# Reading an antibody interface, one mutant at a time

The target is a DUF6415 family natural product biosynthesis protein from Streptomyces tendae, and the binder is an antibody Fv.

Target sequence: MRETASLLLAPDAETPSPERLEILHLTLTGMVHVAIPEIEVASGKLPKDDIPRACALACVGEARMRLRLPSGETFEKQLALTTKLARSVRALADHCQTLGCAS

Starting binder: VH: EVQLVESGGGLVQPGGSLRLSCAASGFNFRISNMSWVRQAPGKGLEWVSLIKMGSGTTYYADSVKGRFTISRDNSKNTLYLQMNSLRAEDTAVYYCAREKFFGDGDSGAVWGQGTLVTVSS VL: DIQMTQSPSSLSASVGDRVTITCQASQDIEDKLNWYQQKPGKAPKLLIYDDVFLQTGVPSRFSGSGSGTDFTFTISSLQPEDIATYYCQQIYSEPRTFGQGTKVEIK

Computed backbone of the complex, before any changes:
């Protein structure tokens, strides 16, 4: 998860080709879909007033809203959208670590 | 219904002190980052202070560090701003605000009506 | 501290015009930018959060875009009730700095 996100988020990340951007977008989308239920399961084991739980579920909410954003009409808009998904993947991985998700 | 209501503003002399309160209702106050934002007459918005959920870590603008103290009482759903060593440039409307948080539904960032603080001889 | 530079400081436009306001951050703030509307004598109201998301109840003529350091707020068709001052705010780090504001008026 973090390795794929780093392809866009690292300080020296190269701009992908249009073909590579499409693959990254699909890959990051899939990672978000896998991480969400893992966080929801781990969060369900915690009290409803638990702060780490609240923060993780907020990250899930943000990721869900990003998944509903329309595809970019230009390469630059699609790169920006895919970069938002990469930020969600990185954050979801961090929350999984904090909550003790299986992966 | 989400509400924030500020109180405690008024006229005070330079060097004086004032304590602002902000009563919160309609949301989970404990799971909220809370801030004070001020607006001097005819000027833009200036962030003043923030207190985070959980640990309650506090942050201040350089212009108020050492003089202002933000605090919260989660049992009373109340945010406070203790203002000491007041100066003329602290004259402003002070807003209490809840930071937008995805886990709190669609209520968004909520602002109070503001309370006026006037620092004048 | 992250500086937020908002442009223009004021503008006049006709009803129905497209209005664009920009906000530039002094460093990368990802997408952690909010847009607020403040009408005279009123508290600010959240319009756009996290760069692109429209707050519930806000008309669809308002939109946000941008990334990293350069952000744009757009009113697609200016209405008389949109007379206000508009502010950006970064919520990436403390202090949660605001732009200087943009006063929007009708010609």
């Amino acid at each position: 998860m973090r390795e794929t996100a780093s392809l866009l988020l690292a300080p020296d990340a190269e701009t992908p080709s249009p073909e590579r951007l499409e693959i990254l977008h699909l890959t990051l989308t899939g990672m978000v879909h896998v991480a969400i239920p893992e966080i929801e399961v781990a969060s369900g084991k915690l009290p409803k007033d638990d702060i780490p739980r609240a923060c993780a579920l907020a990250c899930v909410g943000e990721a869900r809203m990003r998944l509903r954003l329309p595809s970019g009409e230009t390469f630059e808009k699609q790169l920006a959208l895919t970069t938002k998904l990469a930020r969600s993947v990185r954050a979801l991985a961090d929350h999984c670590q904090t909550l003790g998700c299986a992966s | 219904e989400v509400q924030l209501v500020e109180s405690g503003g008024g006229l005070v002399q330079p060097g004086g002190s004032l304590r602002l309160s902000c009563a919160a209702s309609g949301f989970n106050f404990r799971i909220s980052n809370m801030s004070w934002v001020r607006q001097a007459p005819g000027k833009g918005l200036e962030w003043v202070s923030l207190i985070k959920m959980g640990s309650g870590t506090t942050y201040y603008a350089d212009s108020v560090k050492g003089r202002f103290t933000i605090s919260r009482d989660n049992s009373k759903n109340t945010l406070y701003l203790q203002m000491n060593s007041l100066r003329a440039e602290d004259t402003a409307v002070y807003y209490c605000a809840r930071e937008k948080f995805f886990g709190d539904g669609d209520s968004g960032a909520v602002w109070g009506q503001g309370t006026l603080v006037t620092v004048s001889s | 501290d992250i500086q937020m530079t908002q442009s223009p400081s004021s503008l006049s436009a006709s009803v129905g015009d497209r209005v664009t306001i920009t906000c530039q951050a002094s460093q990368d703030i990802e997408d952690k930018l909010n847009w607020y509307q403040q009408k005279p004598g009123k508290a600010p109201k959240l319009l756009i959060y996290d760069d692109v998301f429209l707050q519930t109840g806000v008309p669809s003529r308002f939109s946000g875009s941008g990334s990293g350091t350069d952000f744009t707020f757009t009113i697609s068709s200016l209405q008389p009730e949109d007379i206000a001052t508009y502010y950006c705010q970064q919520i990436y780090s403390e202090p949660r700095t605001f732009g200087q504001g943009t006063k929007v008026e009708i010609k």

The site is mostly helical. Target I51, A54, A58 and M65 offer a nonpolar surface, with acidic D49 and E62 and basic R66, K84, R87 and R90 alongside. Numbering is sequential along each chain. Binder residues are marked heavy or light, and unmarked residues are the target's.

Every structure and outcome here is a prediction, with no measurement behind it. Each mutant is made from the baseline, the best design so far, and compared with it.

## Mutant 1

Q: Light D50, in CDR-L2, sits near the similarly charged E62. Would you expect D to R at position 50 to help engagement?

A: No, predicted engagement is about the same, so the baseline stays. The arginine forms a salt bridge with E62 but approaches positive R66, and light K32 loses its own bridge to E62. These effects may cancel.

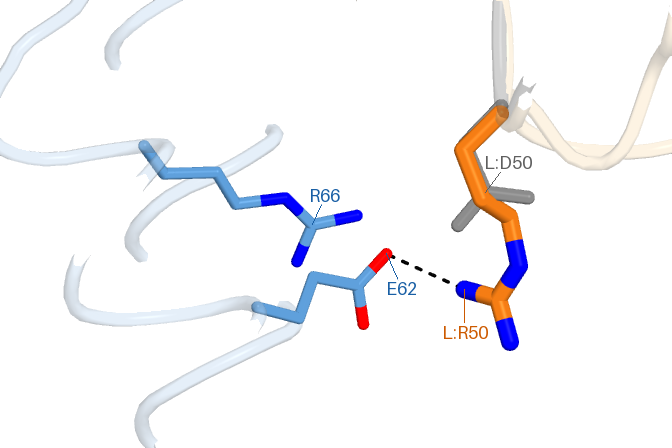
Light D50R with target E62 and R66, showing the old side chain in gray, the new in orange and target residues in blue. Throughout, dashed lines are the polar contacts of just the one model drawn; some don't hold up in repeat predictions, and the text doesn't count them.

## Mutant 2

Q: Light framework Y49 grazes M65, while light F53 rests against M65, R66 and L69. Is a mutant with Y to I at position 49 and F to D at position 53 better or worse?

A: Far worse, by prediction. The isoleucine makes no lasting contact, and the aspartate keeps only M65. Replacing a ring with a charge on this largely nonpolar patch is a plausible cost, though neither substitution is tested alone.

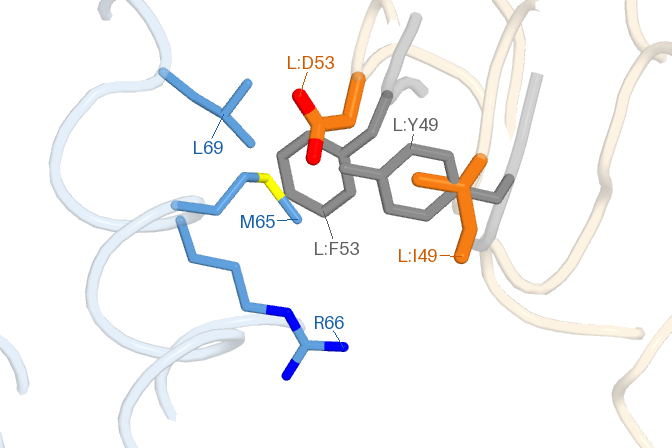
Light Y49I and F53D with target M65, R66 and L69.

## Mutant 3

Q: Heavy R30 hydrogen-bonds to the D49 backbone, and heavy F102, in CDR-H3, covers A58, E62 and M65. Do R to N at position 30 and F to N at position 102 represent an improvement?

A: No, a predicted regression. Heavy N30 only brushes I51, and heavy N102 retains just A58. Either loss could be responsible.

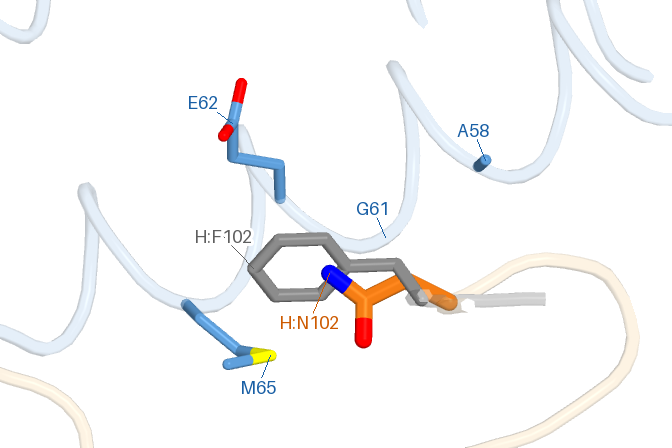
Heavy F102N with target A58, G61, E62 and M65.

## Mutant 4

Q: Light K32 pairs with E62 while lying near R66, and light D51 pairs with K84. With K to Y at position 32 and D to R at position 51, is binding better, worse or the same?

A: Far worse in the prediction, which cannot place this binder reliably. Its contacts are therefore unknown, although giving up both charge pairs is a reasonable suspect.

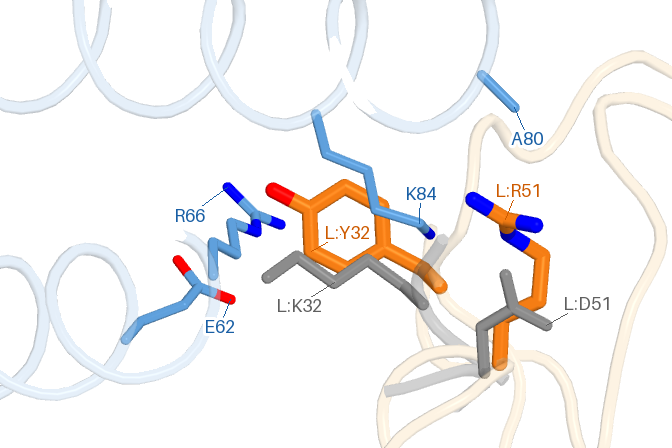
Light K32Y and D51R, laid onto the earlier design's pose, with target E62, R66, A80 and K84.

## Mutant 5

Q: Light D50 still lies near E62. With D to S at position 50, would the binder lose grip?

A: No, its predicted grip tightens, and this mutant becomes the baseline. Serine makes only glancing contact with E62 and K84. A small neutral residue probably relieves the repulsion without introducing another, as arginine does.

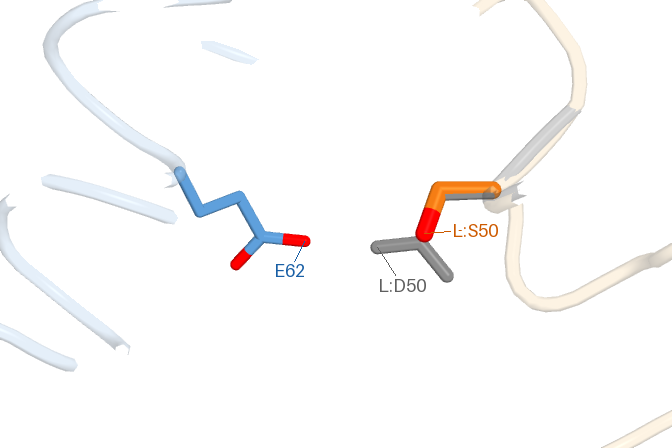
Light D50S with target E62.

## Mutant 6

Q: Heavy G54, in CDR-H2, just reaches I51. Would you expect G to L at position 54 to help?

A: No, it is predicted to hinder engagement. Leucine does settle against I51, so the contacts do not explain the drop. The loop may need glycine's backbone freedom.

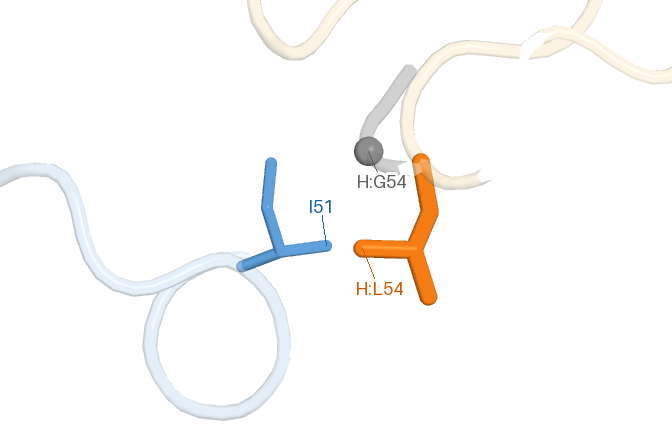
Heavy G54L with target I51.

## Mutant 7

Q: Light D51 forms a salt bridge with K84. Before ordering D to G at position 51, should I expect better or worse binding?

A: Worse; predicted binding drops. Glycine has no stable contact, and light E30 also loses its bridge to R90. An acid facing K84 appears useful.

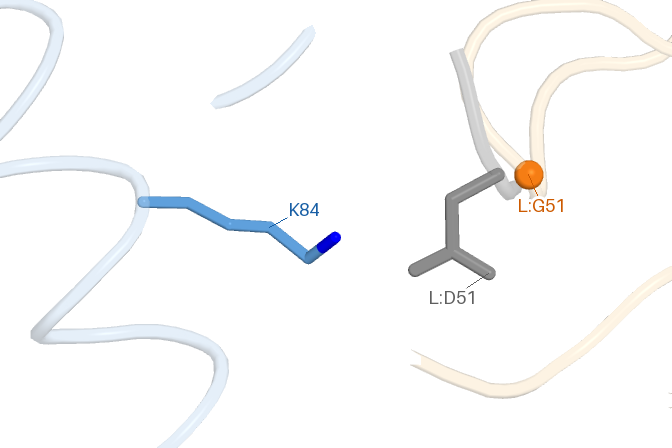
Light D51G with target K84.

## Mutant 8

Q: Heavy F102 contacts A58, E62 and M65, and light F53 contacts M65, R66 and L69. Are F to L at heavy position 102 and F to W at light position 53 an improvement?

A: No, a large predicted regression. Leucine keeps the old partners and adds G61, while tryptophan loses R66. Both remain hydrophobic, so shape may matter, but their effects cannot be separated.

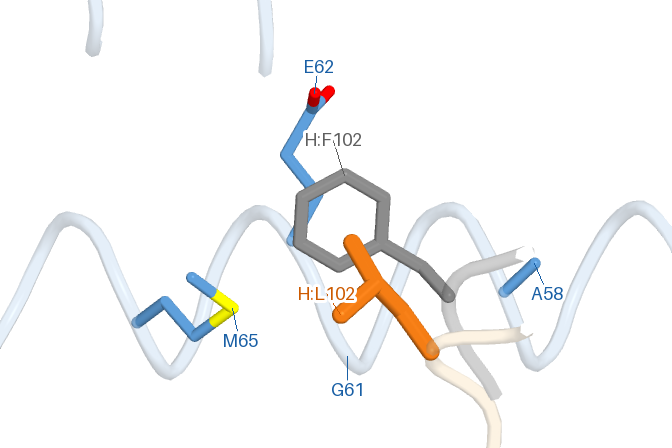
Heavy F102L with target A58, G61, E62 and M65.

## Mutant 9

Q: Light D31, in CDR-L1, bridges to both R66 and K84. Is D to G at position 31 better, worse or the same?

A: Worse, as modelled. Glycine merely skims R87, and neighboring light K32 no longer pairs with E62. The aspartate seems to support a network of charges extending beyond its own partners.

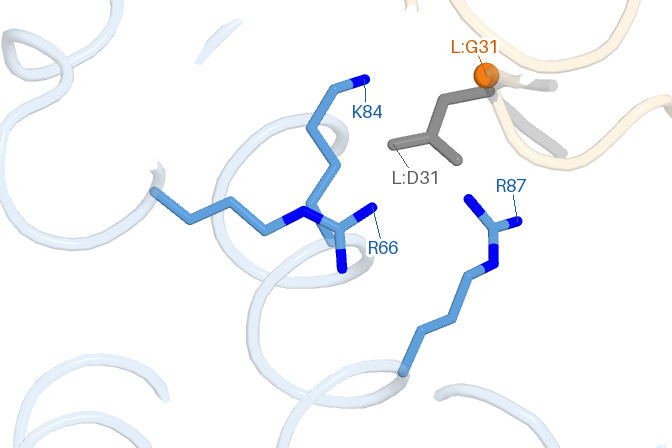
Light D31G with target R66, K84 and R87.

## Mutant 10

Q: In the baseline, heavy R30 lies against D49, making a salt bridge and a backbone hydrogen bond. Would R to S at position 30 loosen the grip?

A: Yes, the predicted grip loosens. Serine only grazes D49 and I51, and new contacts elsewhere do not compensate. Like asparagine, it probably lacks the reach and charge to hold D49.

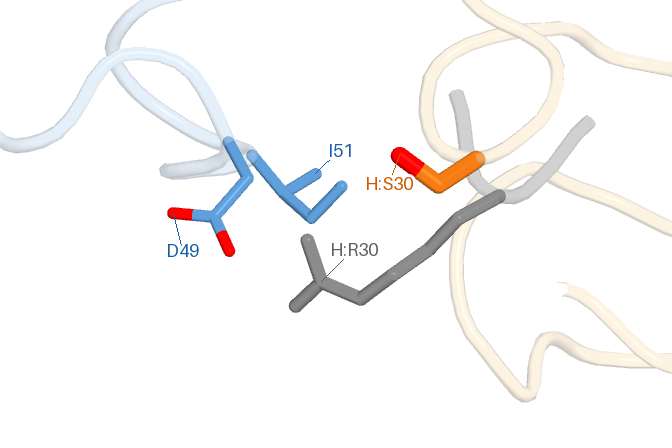
Heavy R30S with target D49 and I51.

## Mutant 11

Q: The ring of heavy F102 lies across A58, E62 and M65. Would you expect F to Y at position 102 to help?

A: No, it should hinder engagement greatly, according to the prediction. Tyrosine keeps those partners and even hydrogen-bonds to E62, so the contacts offer no explanation. Burying its hydroxyl may cost more than that bond returns.

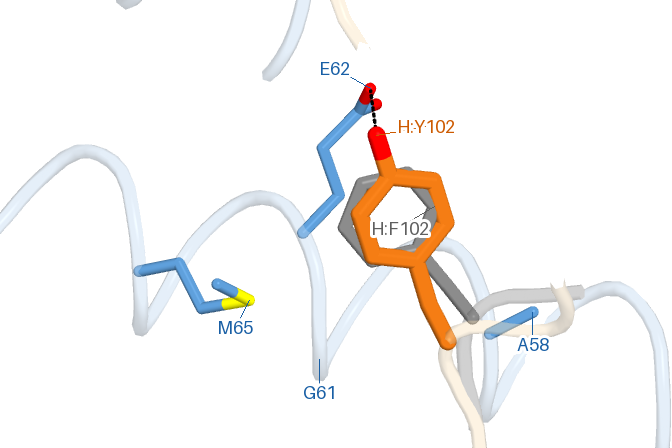
Heavy F102Y with target A58, G61, E62 and M65.

## Mutant 12

Q: Starting again from heavy F102 against A58, E62 and M65, does F to W at position 102 bind better or worse?

A: Worse, by prediction. Tryptophan retains these contacts and adds G61, which leaves the decline unexplained. Its larger ring may fit the helix surface less comfortably.

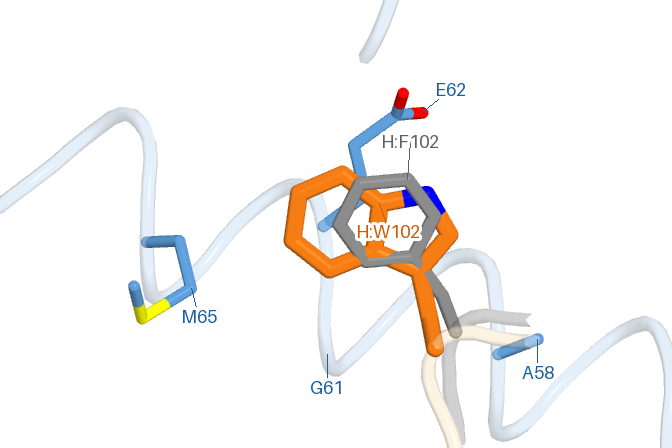
Heavy F102W with target A58, G61, E62 and M65.

## Mutant 13

Q: Light D31 pairs with R66 and K84. Does D to V at position 31 represent an improvement?

A: No, a large computed regression. The binder changes position, valine meets L69, and heavy F102 leaves A58 and E62. Without the acid's salt bridges, the interface seems to lose an anchor.

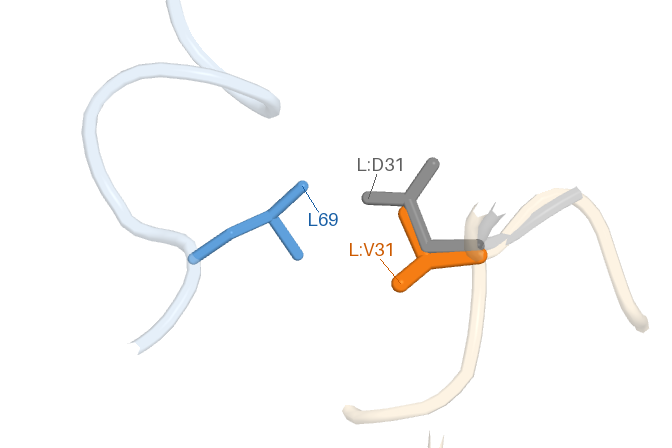
Light D31V with target L69, the old binder laid onto the new pose.

## Mutant 14

Q: Light E30 leans on R87 and bridges to R90. Is E to V at position 30 better, worse or the same?

A: Far worse, as predicted here. Valine still touches R87, but the R90 bridge goes, as does the pairing of light K32 with E62. Negative charge probably suits this arginine-rich edge.

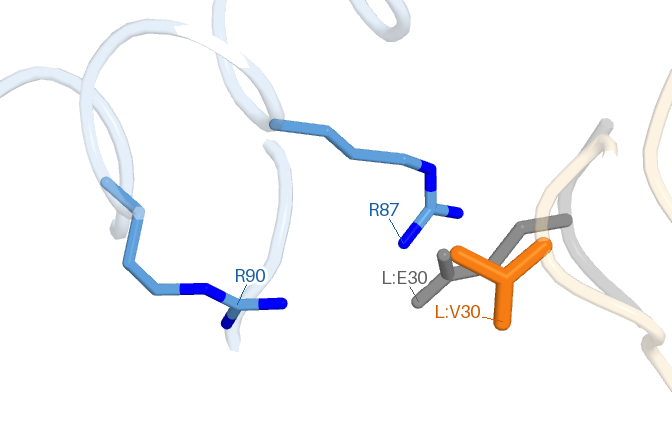
Light E30V with target R87 and R90.

## Mutant 15

Q: Heavy I31 touches D49 and A54, and light D51 pairs with K84. With I to L at heavy position 31 and D to E at light position 51, would the binder lose grip?

A: No, its predicted grip tightens, and both substitutions enter the baseline. Leucine contacts I51 as well as D49 and A54, and glutamate preserves the K84 bridge. Heavy F102 gains G61, while heavy F101 leaves A54 and A58. Better nonpolar fit or a longer acid could help, but neither can take the credit alone.

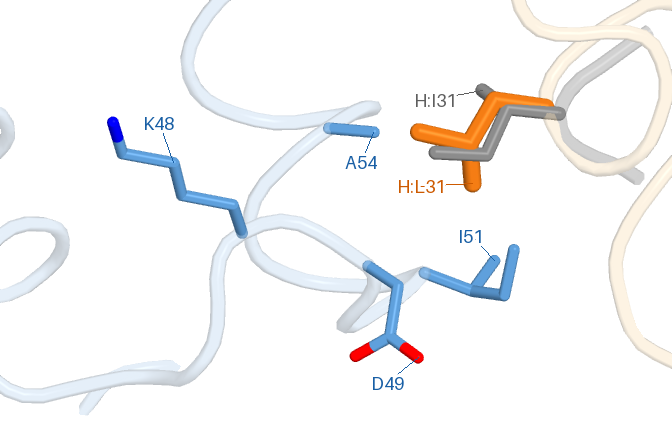
Heavy I31L with target K48, D49, I51 and A54.

## Mutant 16

Q: Light D31 bridges to R66 and K84, with E62 nearby. Would you expect D to E at position 31 to help?

A: No, it is predicted to hinder engagement. Glutamate bridges to R66 and R87 but only rests against K84, and light K32 loses E62. The extra length apparently rearranges the network, so charge alone seems insufficient.

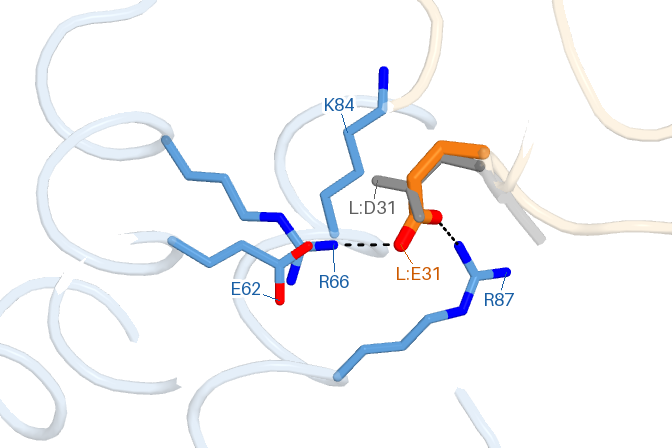
Light D31E with target E62, R66, K84 and R87.

## Mutant 17

Q: Heavy F102 now spans A58, G61, E62 and M65. Does F to T at position 102 bind better or worse?

A: Far worse; predicted binding drops sharply. Threonine makes only faint contact with A58, C59 and E62, and is probably too small and polar to replace the ring.

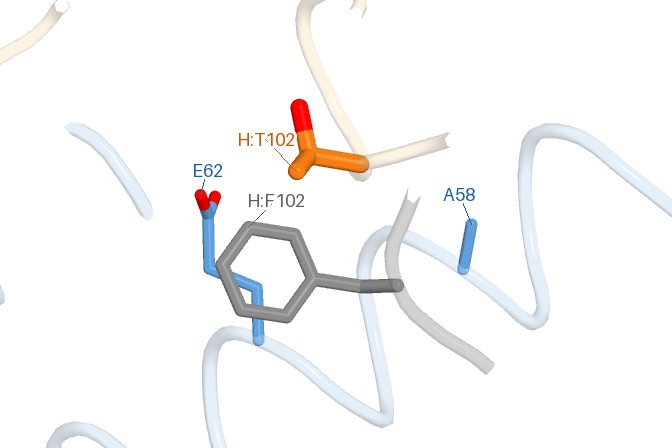
Heavy F102T with target A58 and E62, the old binder laid onto the new pose.

## What this target wants

The best design is mutant 15, which carries light D50S, light D51E and heavy I31L. It is predicted to bind far better than the starting design, with a confidently modelled interface.

Final binder: VH: EVQLVESGGGLVQPGGSLRLSCAASGFNFRLSNMSWVRQAPGKGLEWVSLIKMGSGTTYYADSVKGRFTISRDNSKNTLYLQMNSLRAEDTAVYYCAREKFFGDGDSGAVWGQGTLVTVSS VL: DIQMTQSPSSLSASVGDRVTITCQASQDIEDKLNWYQQKPGKAPKLLIYSEVFLQTGVPSRFSGSGSGTDFTFTISSLQPEDIATYYCQQIYSEPRTFGQGTKVEIK

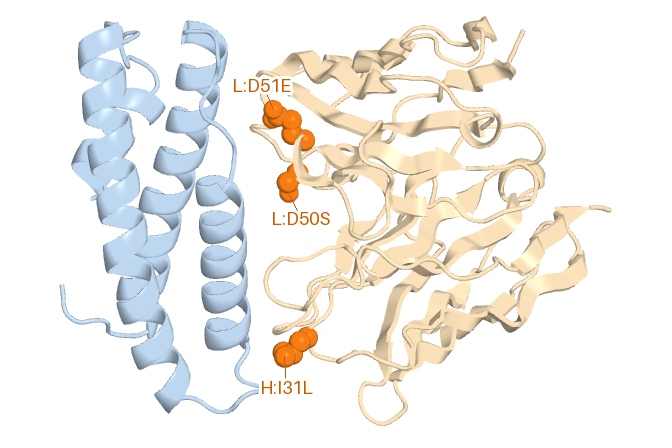
The final complex, with the target pale blue, the binder pale orange and side chains that differ from the start as orange spheres.

On the heavy chain, the predictions favor phenylalanine at 102, lying along the helix from A58 to M65. Tyrosine, tryptophan and threonine each do worse there. They also favor arginine at 30 to hold D49, and glycine over leucine at 54. Heavy L31 and M53 supply nonpolar contact around I51, though the leucine's benefit is seen only together with light E51.

On the light chain, the predictions favor acids facing the target's basic residues: aspartate specifically at 31 for R66 and K84, an acid at 51 for K84, and glutamate at 30 beside R87, although its R90 bridge is absent from the final model. Position 50, near E62, does best with small, neutral serine. Light K32, paired with E62, and light F53, against M65, R66 and L69, look worth keeping, but are changed only in double mutants.

The predictions argue against stripping away those acids, leaving an acid at light 50, or adding bulk simply to make more contact.